Client: The target is a plasmid stabilization protein from Pseudomonadota: MPHLTFAVSAQRDLDRLRRFLLEKNPLAAKRATQAIKMHTSALTTAPEMGRPSDTIAGVRELLVPFGDAGYIVRYGYNERRDEVFILRVWHQKETGY

The starting antibody Fv, numbered sequentially along each chain, is: VH: QVQLVQSGAEVKKPGSSVKVSCKASGGSIDYFVISWVRQAPGQGLEWMGWIVSLYRIKNYAQKFQGRVIITADESSNTAYMELNSLKSEDTAVYYCAKDLYEYTEGQIEGLGTELGIWGQGTMVTVSS VL: DIVLTQTPLSLPVSLGDQASISCRSSQSIDDGHREDELHWYLQKPGQSPKLLIYKTSNRASGVPDRFSGSGSGTDFTLKISRVEAEDLGVYFCSQIDRNERITFGAGTKLELK

This is the structural model for those sequences.
């Protein structure tokens, strides 16, 4: 099974997203965290399930449904090391992605 | 201790290609994020793209998409930038630069964020 | 792509002056950690650029504390409390967008009057 690793950038993204939700709805923050964890964990068995990024070669993007929108997980897969690495996580409604 | 040493100056004709090398020491290029930045005489800095060799991930500035190829060779610990279909406005000093963070065991901080170590630059002159 | 506008393009100073350089971004890059991915580089004559300030206000290794960076949103400032001869050169701001592409400002030349 591929090893799942979160880059420091992705860890900071998760902290940002969690803090935003905790301020407004603590239960949603817990549920969003679990949704992201569940979908990123699926990458250990299906690393190709995300679609190729339109902007960064060699990177994929996974949709994590949540409510009426969702989160995008930008990740890569290193076949030689059997490793999935999570680079960024953002909400679909955030700008600049 | 990390150092980046680039290949020597080149003179090229319009329509040709150039391939600039950037040899790393003091660490393995696999763990680096290497950017290429150019500077035309008397002008500012222009980012061209970056590579993460370990992950086989590349990103190019939109202006250079289709003309630039950035590669890395772990066995020689060297990154390369190839620019095709050269024009006179491609006359510039070409720099390679390494991201500030160093990663091991298949992790990276983020991609091309802080260019902490720079090569000495390679002058490429495009003239007829 | 982000556009970075630096002002002034040329800044004549006397040694010992306070200097202030502005960088304005066409977009706000907010990662929730009050770090706007805005960096400053100094290029001395005949040399490669060197990283000076990263993530708005963090001094790179070996950078004297007379250099400070500040700002948020779209407006950022580099200040030098007392200009020394080794500070002369061209200052560039840079920012990385959320697709990991880097943009540089046009540069500010700090030079003697």
């Amino acid at each position: 099974m591929p090893h799942l690793t979160f880059a420091v950038s992705a860890q900071r993204d998760l902290d940002r997203l969690r803090r935003f939700l905790l301020e407004k709805n603590p239960l949603a923050a817990k549920r969003a965290t679990q949704a992201i964890k569940m979908h990123t964990s699926a990458l250990t068995t299906a690393p190709e399930m995300g679609r190729p990024s339109d902007t960064i070669a060699g990177v994929r993007e996974l949709l994590v449904p949540f409510g009426d929108a969702g989160y995008i997980v930008r990740y890569g897969y290193n076949e030689r090391r059997d490793e999935v690495f999570i680079l960024r996580v953002w909400h679909q409604k955030e700008t600049g992605y | 201790q990390v150092q980046l040493v680039q290949s020597g100056a080149e003179v090229k004709k319009p329509g040709s290609s150039v391939k600039v090398s950037c040899k790393a020491s003091g660490g393995s290029i696999d763990y680096f994020v290497i950017s290429w930045v150019r500077q035309a005489p008397g002008q500012g800095l222009e980012w061209m793209g970056w590579i993460v060799s370990l992950y086989r991930i590349k990103n190019y500035a939109q202006k250079f998409q289709g003309r630039v190829i950035i590669t890395a060779d772990e066995s020689s610990n060297t990154a390369y930038m190839e620019l095709n279909s050269l024009k006179s406005e491609d006359t510039a000093v070409y720099y390679c630069a390494k991201d500030l963070y160093e990663y091991t065991e298949g992790q990276i901080e983020g991609l091309g964020t802080e260019l902490g170590i720079w090569g000495q630059g390679t002058m490429v002159t495009v003239s007829s | 792509d982000i556009v970075l506008t630096q002002t002034p393009l040329s800044l004549p100073v006397s040694l010992g002056d306070q200097a202030s350089i502005s960088c304005r971004s066409s977009q706000s890059i907010d990662d929730g950690h009050r770090e706007d991915e805005l960096h400053w580089y100094l290029q001395k004559p005949g040399q490669s650029p060197k990283l000076l300030i990263y993530k708005t206000s963090n001094r790179a290794s070996g950078v004297p504390d007379r250099f400070s960076g500040s700002g948020s949103g779209t407006d950022f400032t580099l200040k030098i409390s007392r200009v020394e001869a080794e500070d002369l050169g061209v200052y560039f701001c840079s920012q990385i967008d959320r697709n990991e592409r880097i943009t540089f400002g046009a540069g500010t030349k700090l030079e003697l009057k």

Consultant: All structures and binding changes here are computed from modelled interfaces, not measured.

Client: What does H:Tyr55Asp + L:Glu100Asp do?

Consultant: It is predicted to diminish binding sharply. In the starting design, heavy-chain H:Tyr55 rests against the target's Asn78 and Phe85, while light-chain L:Glu100 touches target Ile56 and pairs with Arg88. The shorter aspartates may not reach these partners, but the variant has no reliable pose to check.

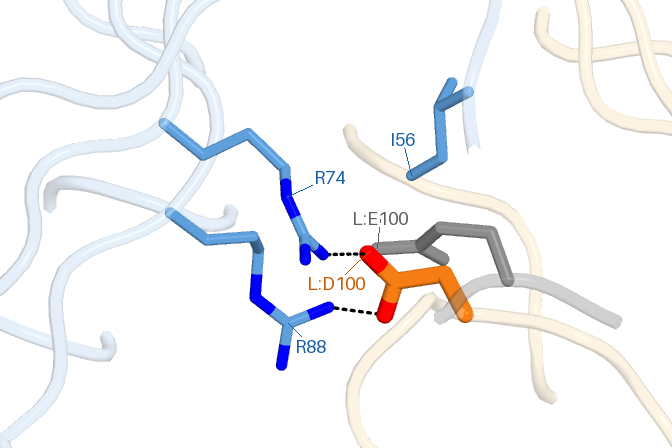
L:Glu100Asp near target Ile56, Arg74 and Arg88, with the old side chain gray, the new orange and the target blue. Throughout, dashed lines are the polar contacts of just the one model drawn; the discussion ignores those that don't recur across predictions.

Client: And H:Gln107Val + L:Arg98Ile?

Consultant: That gives a predicted loss. H:Gln107 has no stable contact, whereas L:Arg98 hydrogen-bonds to target Arg74 and Thr95 and lies along Gly96 and Tyr97. The variant's placement is uncertain, so the cause is unclear.

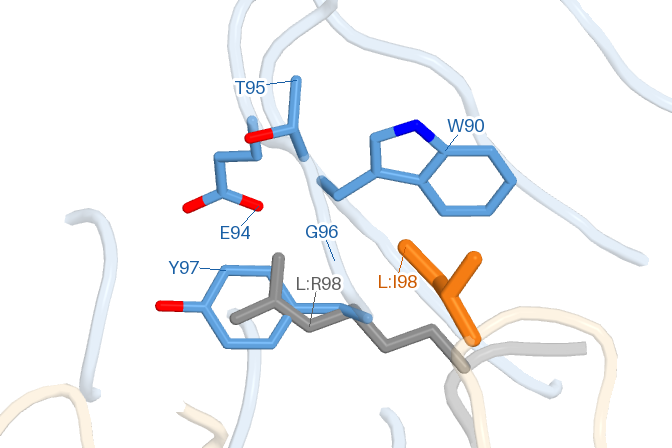
L:Arg98Ile near target Trp90, Thr95 and Tyr97.

Client: How about H:Asn59Ile + L:Asn99Phe?

Consultant: Predicted affinity is much lower. H:Asn59 grazes target Thr55 and Ile56, and L:Asn99 contacts Thr55 and hydrogen-bonds to Arg74. Larger nonpolar groups may fit poorly here, though no dependable pose emerges.

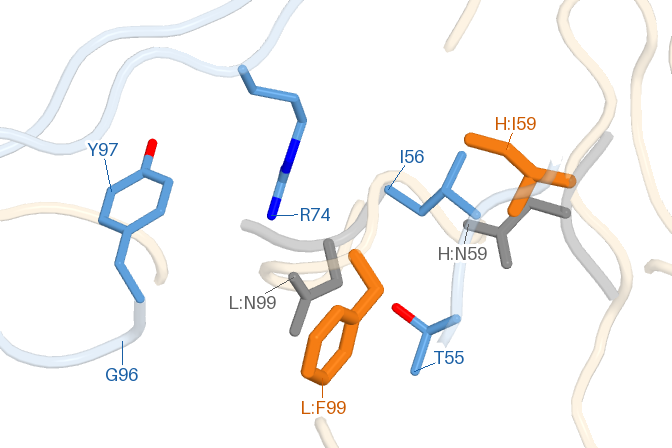
H:Asn59Ile and L:Asn99Phe near target Thr55, Ile56 and Arg74.

Client: What about H:Lys58Tyr?

Consultant: It is predicted to boost binding and becomes the incumbent. This CDR-H2 position keeps its backbone hydrogen bond with target Ala57, and the ring now also leans on that alanine, probably steadying the loop. Elsewhere, H:Ile57 meets target Gly58, H:Glu105 meets Arg81, and L:Asp31 pairs with Arg88.

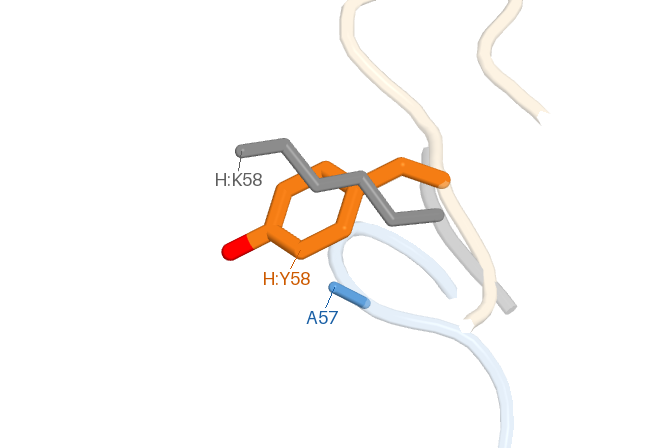
H:Lys58Tyr beside target Ala57.

Client: And H:Tyr58Lys + L:Arg98Ile?

Consultant: The predicted effect is strongly negative. The pose moves, and the contacts that arrived with the tyrosine vanish. L:Ile98 keeps the backbone bond to target Arg74 but trades Thr95, Gly96 and Tyr97 for Trp90. This variant cannot separate the two mutations.

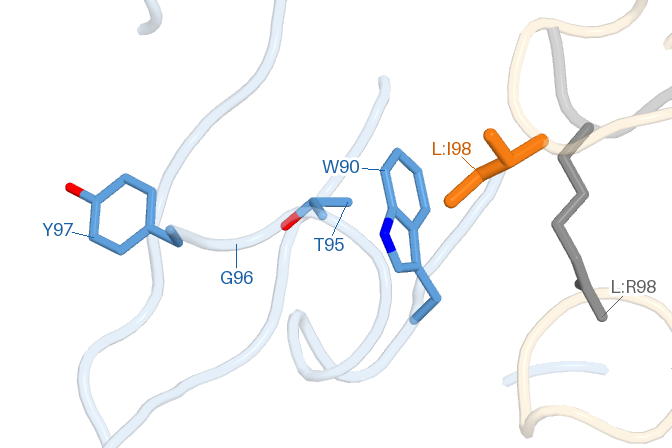
L:Arg98Ile near target Trp90, Thr95, Gly96 and Tyr97.

Client: What happens with H:Tyr55Phe?

Consultant: It is predicted to be deleterious. In the incumbent, H:Tyr55 also touches and hydrogen-bonds to target Glu83. Phenylalanine keeps Asn78 and Phe85 but loses Glu83, suggesting that the hydroxyl matters. H:Glu105 also leaves target Arg81, while H:Glu109 gains Val8.

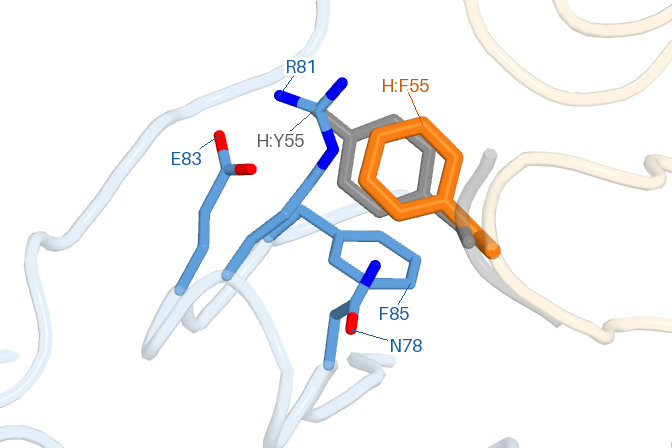
H:Tyr55Phe among target Asn78, Arg81, Glu83 and Phe85.

Client: How does H:Tyr103Phe + L:His33Pro fare?

Consultant: It brings a predicted gain and is the new incumbent. In CDR-H3, H:Phe103 settles against target Leu87, which the tyrosine only brushed. In CDR-L1, L:His33 lay against target Arg12; proline instead meets Arg16 and Trp90 and bonds to Arg88 through its backbone. H:Gln107 gains target Val8 and L:Arg101 gains Thr55, though L:Asp31 loses its salt bridge to Arg88. Better nonpolar contact may explain the result, but neither mutation can take sole credit.

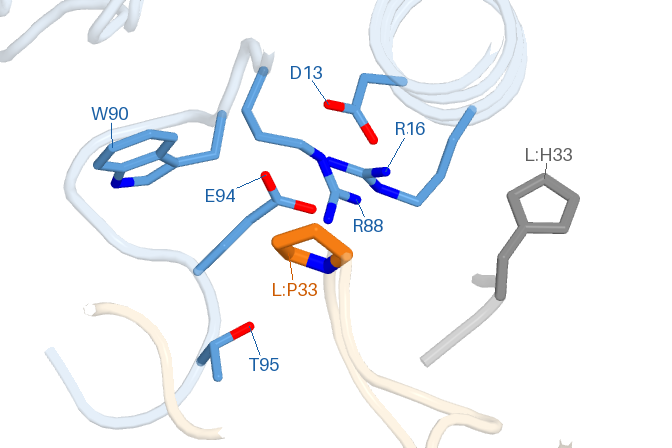
L:His33Pro near target Arg16, Arg88 and Trp90, with the old binder overlaid on the new pose.

Client: And H:Tyr55Phe + H:Leu111Met?

Consultant: A large loss is predicted, without a trustworthy pose. The hydroxyl that bonds to target Glu83 is removed again. H:Leu111 has no lasting contact in the incumbent, so the contacts say little about methionine's part.

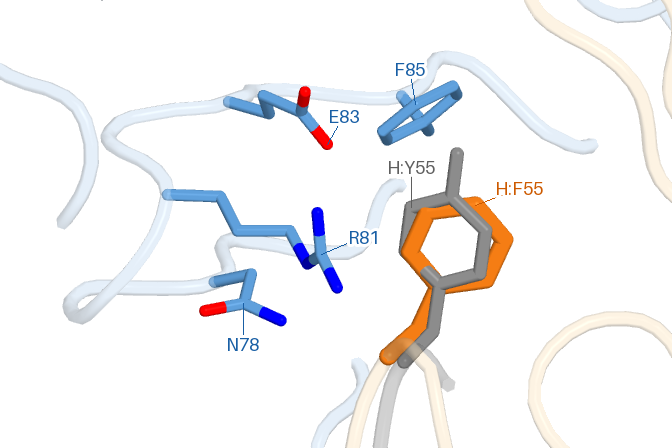
H:Tyr55Phe near target Asn78, Glu83 and Phe85.

Client: What does H:Tyr58Lys + L:Arg98Ile do on this incumbent?

Consultant: Predicted affinity is lower. H:Lys58 retains the backbone bond to target Ala57 without the ring's contact. L:Ile98 keeps its bond to target Arg74 and exchanges Tyr97 for Trp90.

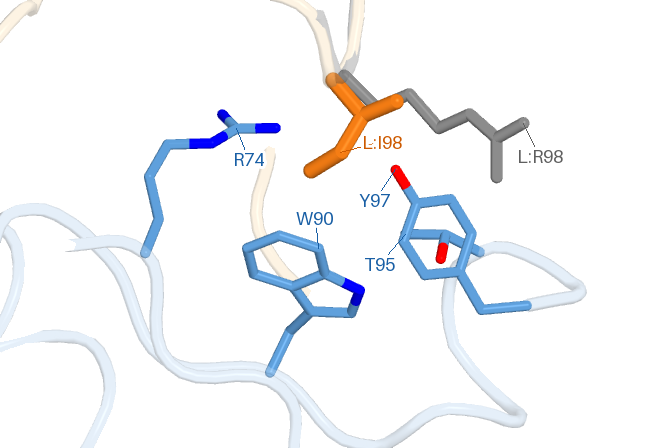
L:Arg98Ile near target Arg74, Trp90 and Tyr97.

Client: How about L:Gly32His + L:Glu100Val?

Consultant: It is predicted to be neutral, so the incumbent stays. Either residue at L:32 only skims the target. Valine gives up the salt bridge L:Glu100 now makes with target Arg74 and most of its Ile56 contact. L:Pro33 slips off target Arg16 and Trp90 and L:Arg101 off Thr55, while L:Asn99 gains a hydrogen bond to Thr55. The contacts do not explain why so much costs so little.

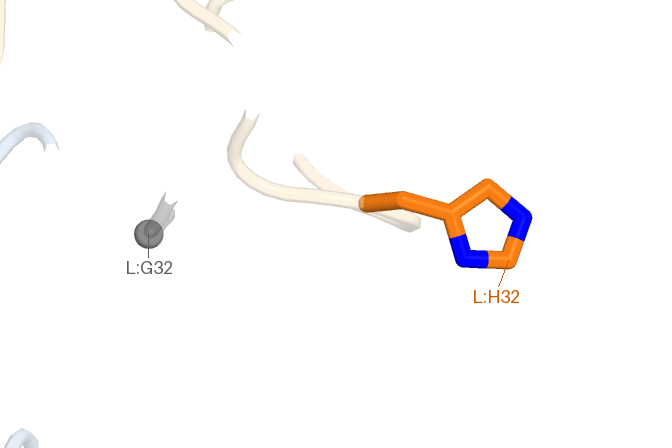
L:Gly32His, with the old binder overlaid on the new pose and no target residue near enough to draw.

Client: And H:Tyr58Lys alone?

Consultant: The predicted effect is strongly negative. The ring's contact with target Ala57 goes, as do H:Ile57's with Gly58, H:Glu105's with Arg81 and H:Glu109's backbone bond with Ser9. The tyrosine seems to support the wider interface. Since the predicted loss is smaller with L:Arg98Ile present, that isoleucine may partly compensate.

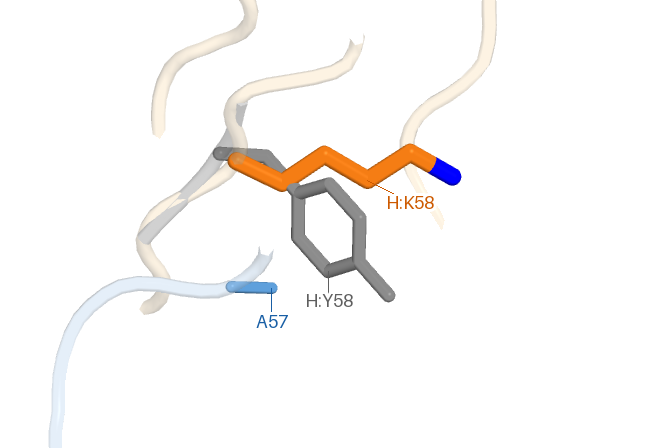
H:Tyr58Lys beside target Ala57.

Client: What about H:Leu54Asn + L:Glu100Leu?

Consultant: The pair is predicted to diminish binding. H:Asn54 keeps the backbone bond to target Asn78 but loses leucine's contact with Arg81. L:Leu100 still touches target Ile56 but cannot pair with Arg74. L:Asn99 gains a bond to target Thr55, and H:Glu109 loses its bond to Ser9. The salt bridge alone is a doubtful explanation, since the valine variant also lacks it.

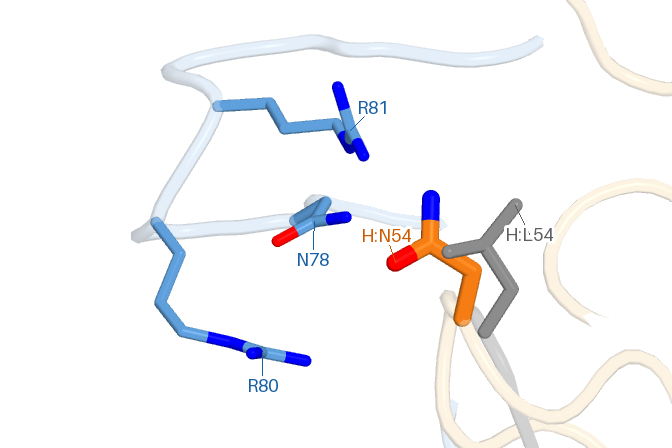
H:Leu54Asn near target Asn78, Arg80 and Arg81.

Client: And L:Pro33Lys?

Consultant: Predicted affinity is far lower. Lysine still touches target Arg16 but loses Trp90 and the backbone bond to Arg88. Although L:Glu100 gains a salt bridge to Arg88, CDR-H3 loses contacts with target Val8 and Ser9. A flexible, positive side chain probably suits this arginine-rich patch less than a rigid, uncharged ring.

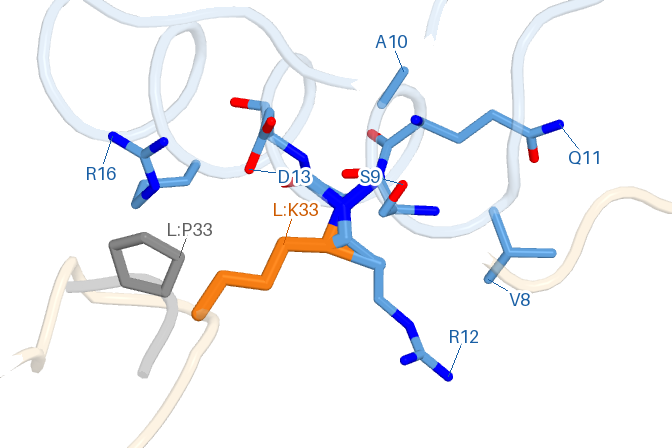
L:Pro33Lys near target Val8, Ser9, Arg12 and Arg16, with the old binder overlaid on the new pose.

Client: What does H:Leu54Asn + L:Arg98Ile do?

Consultant: It is predicted to be beneficial and becomes the incumbent. H:Asn54 now hydrogen-bonds to target Arg81, replacing leucine's contact there and the bond to Asn78. L:Ile98 again swaps target Tyr97 for Trp90 and removes a positive charge near Arg74. Framework H:Glu74 gains a salt bridge to target Arg80, while H:Tyr55 loosens against Glu83 and H:Ile108 leaves Thr5. Both mutations appear earlier in losing pairs, so their value seems to depend on their company.

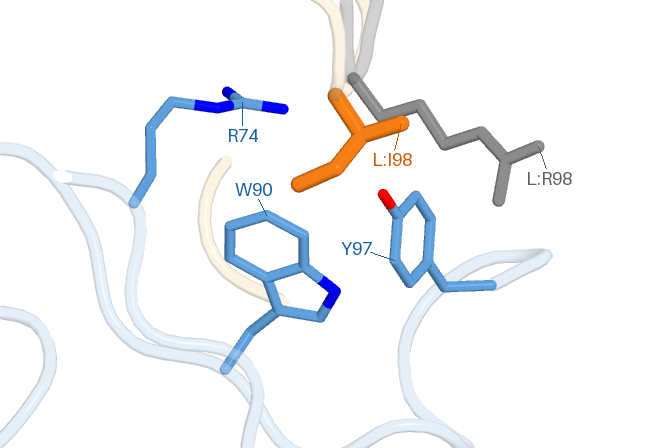
L:Arg98Ile near target Arg74, Trp90 and Tyr97.

Client: And H:Tyr55Met?

Consultant: A loss is predicted. Methionine covers target Asn78 and Phe85 but, like phenylalanine, makes no hydrogen bond to Glu83. H:Asn54 switches from target Arg81 back to Asn78, and H:Gln107 loses Val8, while H:Leu111 gains Leu87. Nonpolar bulk alone seems insufficient here.

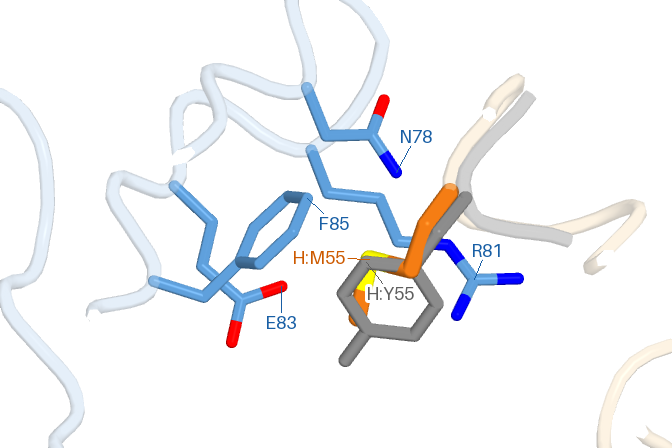
H:Tyr55Met among target Asn78, Arg81, Glu83 and Phe85.

Client: Which design is best overall?

Consultant: The one carrying H:Leu54Asn + H:Lys58Tyr + H:Tyr103Phe + L:His33Pro + L:Arg98Ile. Its predicted affinity is far higher than the starting design's, and its interface is modelled with confidence: VH: QVQLVQSGAEVKKPGSSVKVSCKASGGSIDYFVISWVRQAPGQGLEWMGWIVSNYRIYNYAQKFQGRVIITADESSNTAYMELNSLKSEDTAVYYCAKDLYEFTEGQIEGLGTELGIWGQGTMVTVSS VL: DIVLTQTPLSLPVSLGDQASISCRSSQSIDDGPREDELHWYLQKPGQSPKLLIYKTSNRASGVPDRFSGSGSGTDFTLKISRVEAEDLGVYFCSQIDINERITFGAGTKLELK

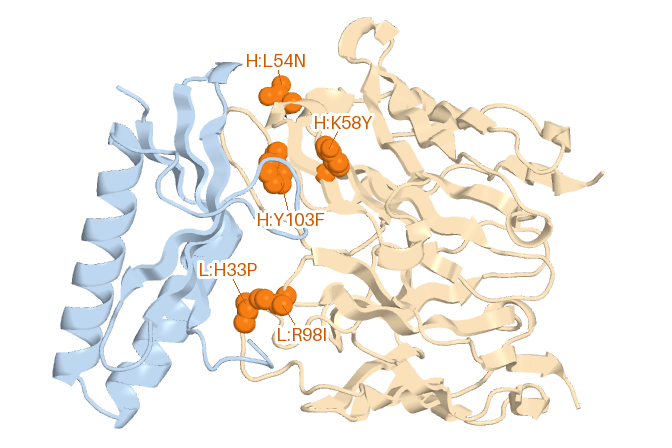
The final complex, with the target pale blue, the binder pale orange and side chains that differ from the start as orange spheres.

Client: What does this target want from a binder?

Consultant: The clearest predicted preferences are tyrosine at H:55, covering target Asn78 and Phe85 while bonding to Glu83; tyrosine at H:58, against Ala57; and proline over lysine at L:33, beside Arg88 and Trp90.

With support only from paired mutations, the predictions also favor nonpolar H:Phe103 on target Leu87, nonpolar L:Ile98 on Trp90 and polar H:Asn54 at Arg81. CDR-H3 adds backbone bonds to target Val8 and Ser9. Glutamates at H:74, H:105 and L:100 pair with target Arg80, Arg81 and Arg74 respectively, though the last appears dispensable in one variant.

The predictions argue against lysine at H:58 or L:33, against removing the hydroxyl at H:55 and, less certainly, against bulky nonpolar residues at H:59 and L:99 together.